The target is Elongin-B.

Target sequence: MDVFLMIRRKKLTIFTDAKDTTTVLELKKMIEGILKVPPASQMLFNKDSQLMEDETTLAEYGLTSATAKAQCPAPIGLALRKDNGEFEALDLTPYSSPPDLPDVMKSQETNGQEQMDQH

Starting minibinder: QEEFSESSPGYLVLTNEQAVEFLWFKRFAAYIAKNPKRKDKRLEKKLEKMIKNLLKLSQPEKVRYNAIKRFYLKIKEERRREREEEERRNQ

The two are predicted to dock like this:
């Protein structure tokens, strides 16, 4: 099943999809292709800031098609190994506020939910 | 294994400001998918502009296009399922 991810480090965000059967190591290899950083120089953290283990699948961390939706991609923190061989601290720069919605959409976005199209 | 590597096209590498615009694209796509009977050319033009802006990013065009397309189509599917489930619940 497809899972949708938001991989964040400092001021960098990677939006991508994977499978719930994808291992953490396989995800690190995808990131290696994007950022040119080997998996051994990567640490990945789930939404609870728990270190994600290489041989464990995303599904085992609760990342499923029901929790990692395209509408609400699952956040994964990324920390990289520094030049001195030690890992940097996990550091995610907060997003700025999004631009205002068109008026016709604002009532449907009030709690970040968009499924309420009822009268 | 290259199935989930850079040879698997469909990702966006964004700054925080660009990520905010993509989060907006998601919300806008979900709004349009939630209201399929409401055809509003202003909203459609705004969506087209957001896609055009996302396609101007520096990473390879094919990779950006595939990411935008996958997210958009999946958002439409997710909203359709949610709507059908709500209708079934409301009879």
């Amino acid at each position: 099943m497809d899972v949708f991810l938001m991989i964040r480090r400092k001021k960098l965000t990677i939006f991508t999809d994977a499978k719930d059967t994808t291992t953490v190591l396989e995800l690190k290899k995808m990131i290696e292709g994007i950022l040119k950083v080997p998996p051994a120089s990567q640490m990945l953290f789930n939404k609870d800031s728990q270190l994600m283990e290489d041989e464990t699948t995303l599904a085992e961390y609760g990342l499923t098609s029901a929790t990692a939706k395209a509408q609400c991609p699952a956040p994964i923190g990324l920390a990289l190994r520094k030049d001195n061989g030690e890992f940097e601290a996990l550091d995610l720069t907060p997003y700025s506020s999004p631009p205002d919605l068109p008026d016709v959409m604002k009532s449907q976005e009030t709690n970040g939910q968009e499924q309420m199209d009822q009268h | 294994q290259e199935e989930f590597s850079e040879s698997s096209p469909g990702y966006l590498v964004l700054t925080n400001e660009q990520a905010v615009e993509f989060l907006w694209f998601k919300r806008f796509a979900a709004y349009i998918a939630k209201n399929p009977k409401r055809k509003d050319k202003r909203l459609e033009k705004k969506l087209e502009k957001m896609i055009k802006n996302l396609l101007k990013l520096s990473q390879p065009e094919k990779v950006r296009y595939n990411a935008i397309k996958r997210f958009y189509l999946k958002i439409k599917e997710e909203r359709r399922r949610e709507r059908e489930e709500e209708e079934r619940r409301n009879q």

All structures and binding outcomes here were computed predictions, and none was measured in an experiment.

## Round 1

Set against the starting design, the variant with Gly10→Tyr, Ala19→Leu, Phe22→Lys and Glu78→Asp was predicted to bind far worse. It found no reliable placement. In the binder's first helix, Ala19 and Phe22 had rested on target Phe15, so extra bulk or charge there may have hurt, though no edit was isolated.

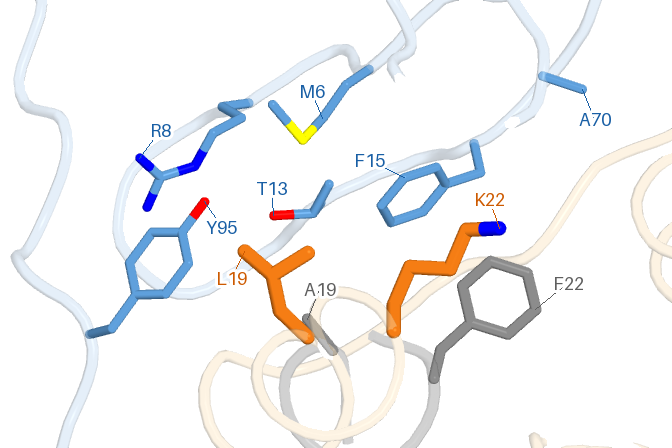
Ala19→Leu and Phe22→Lys near target Thr13, Phe15 and Tyr95, with old side chains gray, new ones orange and target residues blue. Here and below, any dashes link polar atoms that lie close in one sampled model; only those that persist from model to model count as bonds in the text.

## Round 2

With Val13→Thr, Val20→Ile, Leu43→Tyr and Phe71→Met, the predicted grip loosened greatly. The model could not dock this variant convincingly. All the replaced residues had made nonpolar contacts, with binder Phe71, in the third helix, lying against target Phe4, Phe15, Thr16 and Ala70.

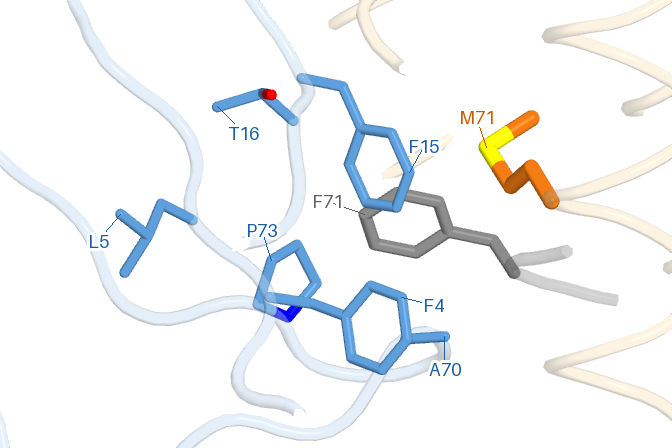
Phe71→Met beside target Phe4, Phe15, Thr16 and Ala70.

## Round 3

With Glu86→Asp installed, the design proved about equivalent in the prediction and was not kept. Neither acid, late in the binder's third helix, touched the target steadily. The nearby salt bridge from binder Glu82 to target Lys69 disappeared without evident cost.

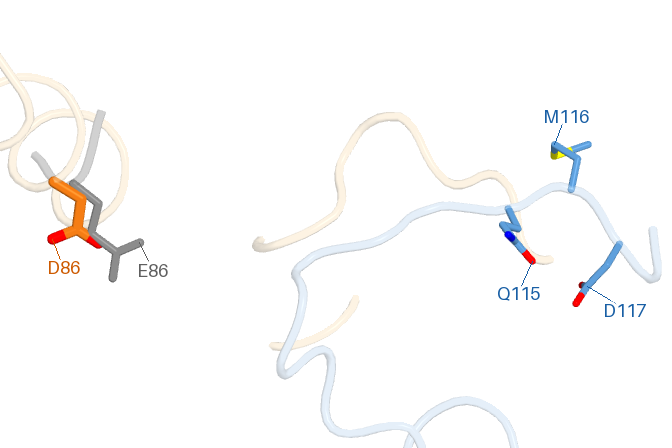
Glu86→Asp near target Gln115, Met116 and Asp117.

## Round 4

Set against the running best, Phe71→Met alone gave inferior predicted binding. Methionine still reached target Phe4 but lost Phe15, Thr16 and Ala70. A flexible chain is a poor substitute for a broad, flat ring, which probably explains why it covered less of this patch.

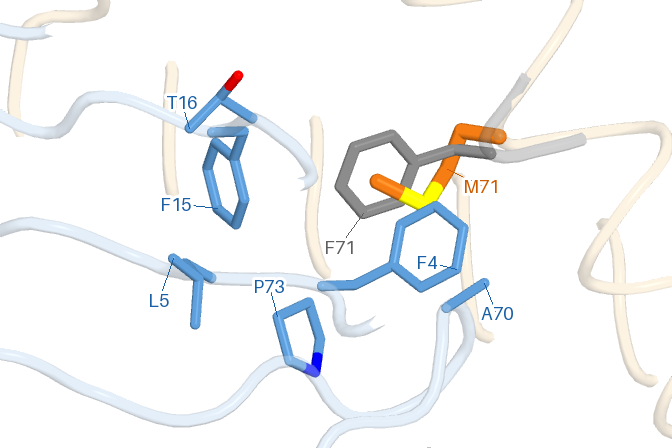
Phe71→Met among target Phe4, Phe15, Thr16 and Ala70.

## Round 5

The predicted grip of the Gly10→Ala variant tightened, making it the running best. Glycine, in the loop before the binder's strand, had only brushed target Phe15, Thr16 and Asp17; alanine's backbone hydrogen-bonded to Thr16. Alanine allows fewer backbone conformations and may have steadied the loop.

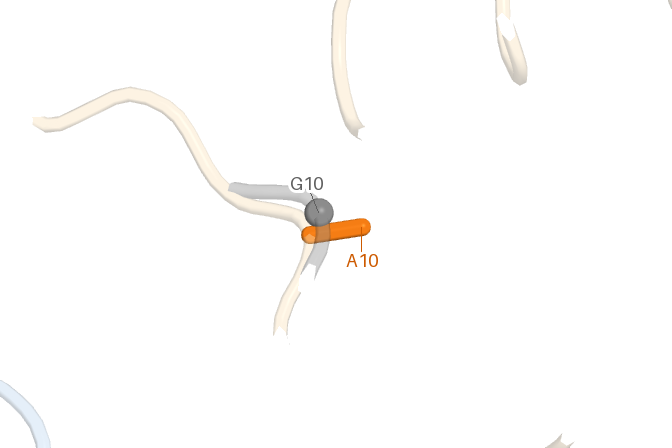
Gly10→Ala, with no target residue close enough to be drawn.

## Round 6

With Glu6→Pro, Phe22→His, Phe71→Lys and Arg79→Lys installed, the design was a far weaker predicted binder. No dependable complex emerged. Binder Phe22 and Phe71 had both touched target Phe15, and surrounding that ring with polar or charged groups plausibly contributed.

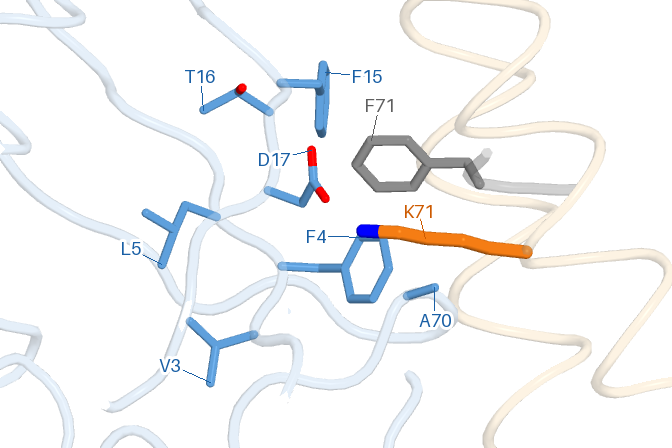
Phe71→Lys, laid onto the earlier design's pose, near target Phe4, Phe15 and Asp17.

## Round 7

Compared with the running best, Leu14→Met gave far inferior predicted binding. Like leucine, methionine in the binder's strand made a backbone hydrogen bond to target Thr13 and touched Phe15. Elsewhere, binder Phe71 and Lys74 lost target Ala70, and Lys26 lost its bond to target Gln71, while other polar contacts formed. Leucine's branched shape may have fitted better, but the local contacts did not explain so large a drop.

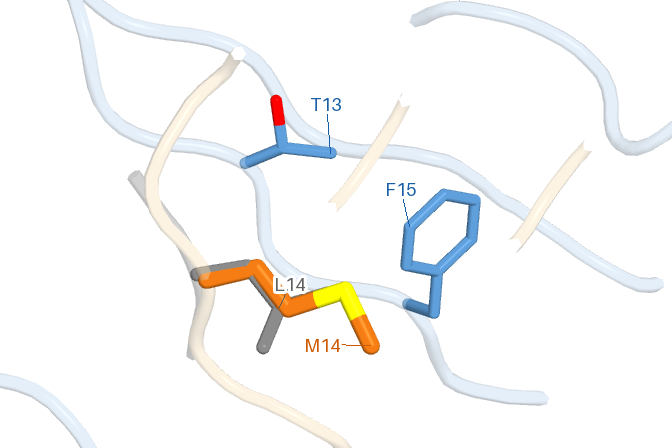
Leu14→Met beside target Thr13 and Phe15.

## Round 8

With Ser7→Asn, Trp24→Met and Tyr31→Phe, the modelled grip tightened, and all three edits were carried forward. In the binder's first helix, Met24 kept tryptophan's contacts with target Pro98, Pro99 and Leu101. Phe31 lay against target Val104 and Met105, where tyrosine had met Met105 and Gln108. Shedding the hydroxyl may have suited that greasy surface, although the credit could not be divided. Binder position 7 stayed free of steady contact.

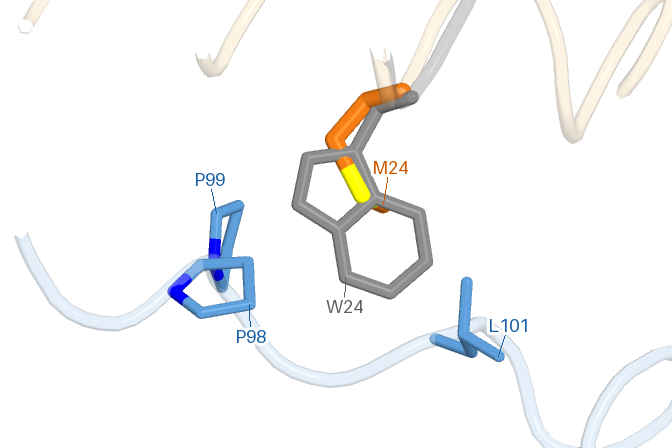
Trp24→Met against target Pro98, Pro99 and Leu101.

## Round 9

With Val13→Gln, Phe28→Trp and Glu78→Ile installed, the design proved far inferior in the prediction. Its position on the target was uncertain. Binder Val13 had touched target Leu12 and Ile14, a poor setting for a polar amide. Isoleucine could not reproduce binder Glu78's side-chain hydrogen bonding around target Ala70 and Gln71. Either change, or the bulkier tryptophan, could have mattered.

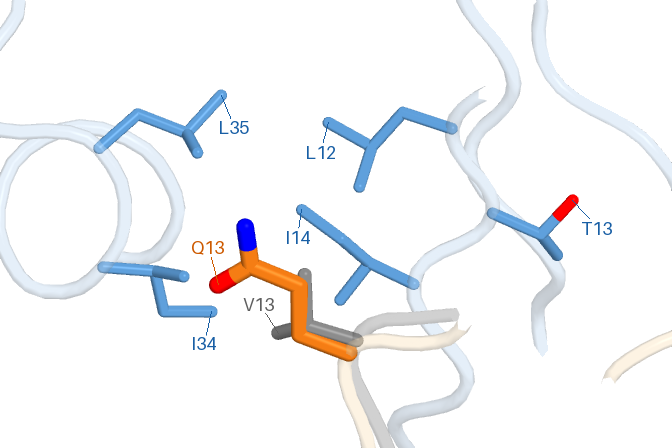
Val13→Gln near target Leu12, Ile14 and Ile34.

## Round 10

Set against the running best, the variant with Lys26→Leu, Phe28→Val, Glu61→Pro and Lys74→Ala showed superior predicted binding and replaced it. Binder Leu26 gave up lysine's hydrogen bond to the target Gln71 backbone and instead nestled against Gln71 as well as Pro73. Val28 only grazed target Pro102 and Met105, Ala74 kept target Phe4 but lost Ala70, and Pro61 made no steady contact. Leucine's nonpolar fit may have helped, but the gain belonged to the set.

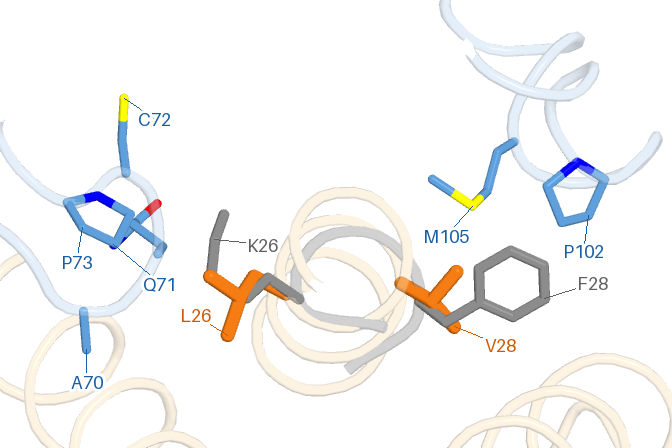
Lys26→Leu and Phe28→Val near target Gln71, Pro73, Pro102 and Met105.

## Round 11

With Ser8→Tyr, Asn16→Asp and Leu73→Lys, the predicted grip loosened. At the start of the binder's first helix, Asp16 gained a salt bridge to target Arg8 but lost asparagine's hydrogen bond to the Thr93 backbone. Aspartate cannot donate that bond, and the new charge pair may not have compensated. The other edited positions had no steady target contact but could have affected the fold.

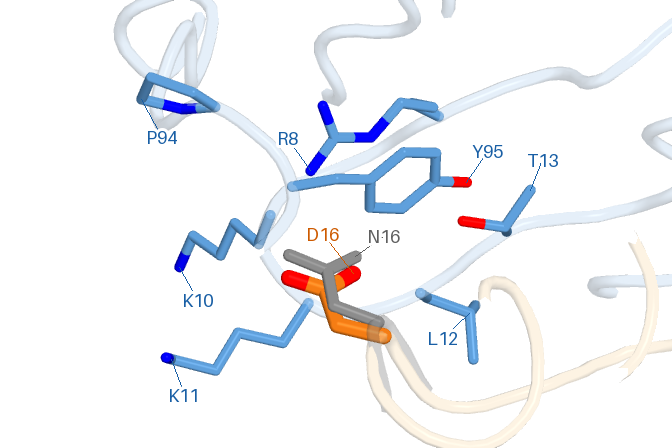
Asn16→Asp near target Arg8, Lys11 and Tyr95.

## Round 12

With Arg70→Lys installed, the design was an equivalent predicted binder, and the running best stood. Both side chains reached from the binder's third helix to form a salt bridge with target Asp17, suggesting that either positive group would serve.

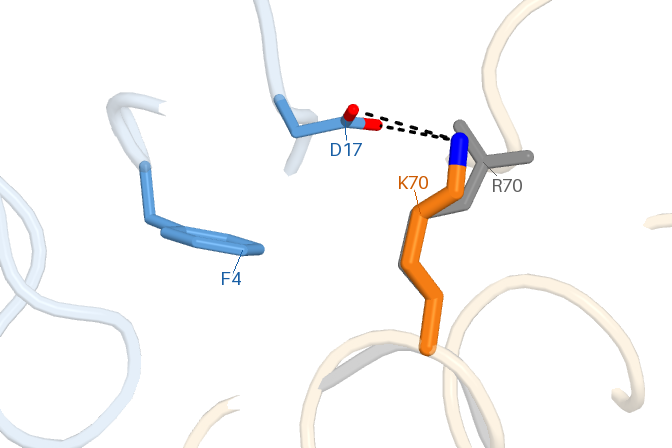
Arg70→Lys beside target Phe4 and Asp17.

## Round 13

Against the running best, Ala10→Met, Glu21→Leu, Leu23→Tyr and Phe71→Met together gave far inferior predicted binding. Binder Met10 added backbone bonds to target Thr16 and Asp17, and Leu21 remained marginal. However, binder Tyr23 left target Phe15 and Tyr95 for Met116, while Met71 and Ala19 also lost Phe15. Uncovering that ring probably outweighed the added bonds.

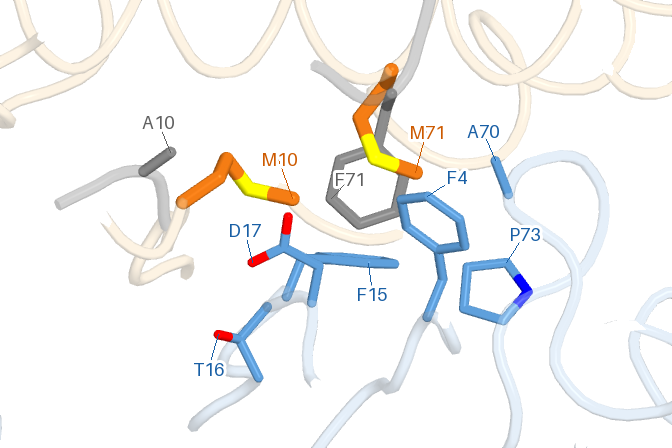
Phe71→Met and Ala10→Met near target Phe4, Phe15, Thr16 and Asp17.

## Round 14

The computed grip loosened with Leu12→Val, Val13→Thr, Asn16→Ile and Asn35→Asp. The edited binder strand kept its contacts and added some, while position 35 lost only a glancing touch. Binder Ile16 touched target Thr93 but, like aspartate earlier, could not donate a hydrogen bond to it. Binder Glu78 also lost its bonds to the backbone of target Ala70 and Gln71, so the cause remained uncertain.

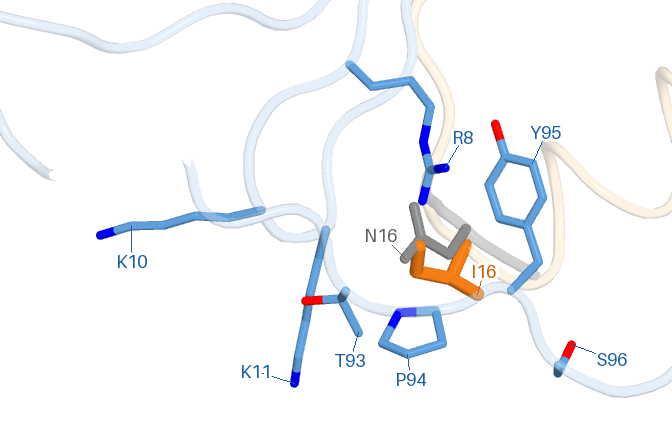
Asn16→Ile near target Lys11, Thr93 and Tyr95.

## Round 15

With Leu12→Ile, Leu14→Asp, Arg27→Met and Asn35→Gln installed, predicted binding was far worse. The binder shifted, and its strand slipped register: Tyr11 and Val13 took over the backbone bonds to target Phe15 and Thr13 from positions 12 and 14. Aspartate, charged and poorly suited to strands, was a likely culprit. Binder Met27 kept arginine's contact with target Leu101, and Gln35 made no lasting contact.

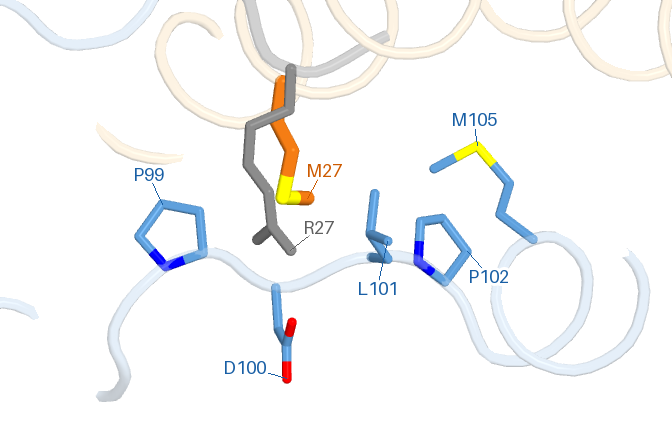
Arg27→Met near target Leu101, Pro102 and Met105.

## Round 16

Set against the running best, Arg27→Glu gave about the same predicted binding and was not adopted. Arginine in the binder's first helix had leaned on target Leu101, whereas glutamate only skimmed Leu101 and Met105. Tolerance of a charge reversal suggested that this position contributed little.

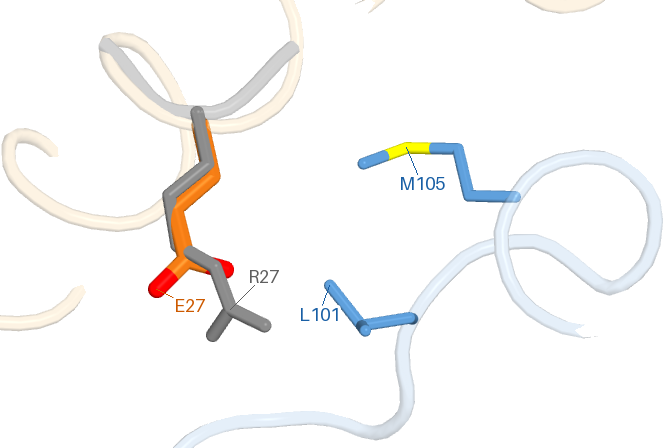
Arg27→Glu beside target Leu101 and Met105.

## Round 17

With Val20→Phe, Lys34→Met, Arg38→Ile and Phe71→Ile, the expected grip loosened greatly. Binder Phe20 lost valine's contacts with target Tyr95 and Pro98, perhaps being too large for the space. Ile71 retained only target Phe15, and binder Leu14 and Ala19 lost that ring. Binder positions 34 and 38 stayed peripheral.

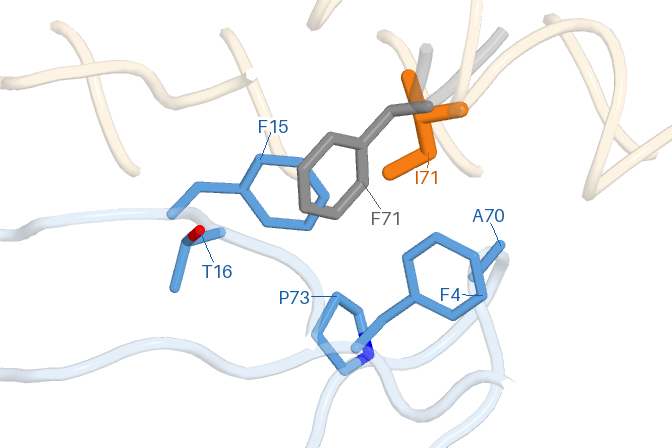
Phe71→Ile near target Phe4, Phe15 and Ala70.

## Round 18

With Leu43→Met installed, the design proved equivalent in the prediction and was not kept. From the binder's second helix, both residues touched target Pro102, Val104 and Met105, so this patch seemed to accept either nonpolar shape.

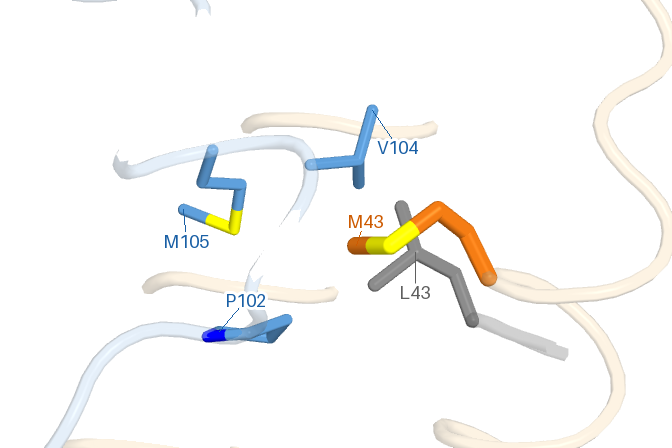
Leu43→Met against target Pro102, Val104 and Met105.

## What the predictions favor

The best design overall came from round 10 and carried Ser7→Asn, Gly10→Ala, Trp24→Met, Lys26→Leu, Phe28→Val, Tyr31→Phe, Glu61→Pro and Lys74→Ala. It was predicted to bind far better than the starting design, with a confidently modelled interface.

Final sequence: QEEFSENSPAYLVLTNEQAVEFLMFLRVAAFIAKNPKRKDKRLEKKLEKMIKNLLKLSQPPKVRYNAIKRFYLAIKEERRREREEEERRNQ

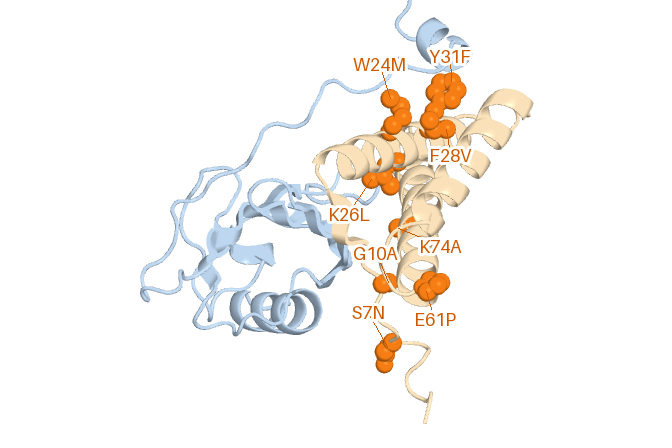
The final complex, with the target pale blue, the binder pale orange and side chains that differ from the start as orange spheres.

The predictions favored a binder strand paired through positions 12 and 14 with target Phe15 and Thr13, preceded by alanine rather than glycine at position 10. Around target Phe15, they favored a close nonpolar cluster of binder Leu14, Ala19, Phe22, Leu23 and Phe71. Single edits supported Leu14 and Phe71 most directly, since methionine was worse at each despite being hydrophobic.

Along the target's proline-rich stretch and the helix after it, the favored design used nonpolar side chains: Val20, Met24, Phe31 and leucine or methionine at 43. Binder Leu26 covered target Pro73.

The favored polar residues had specific partners: a hydrogen-bond donor at binder Asn16 for the target Thr93 backbone, arginine or lysine at 70 for target Asp17, and Glu78 for target Ala70 and Gln71. Evidence for Asn16 and Glu78 came only from combined edits. Binder positions 27 and 86 tolerated the changes tried.

The predictions argued against replacing Leu14 or Phe71 and, less directly, against charge near target Phe15 or extra bulk at binder positions 19, 20 and 23. New hydrogen bonds or salt bridges did not rescue predicted binding when established contacts were lost.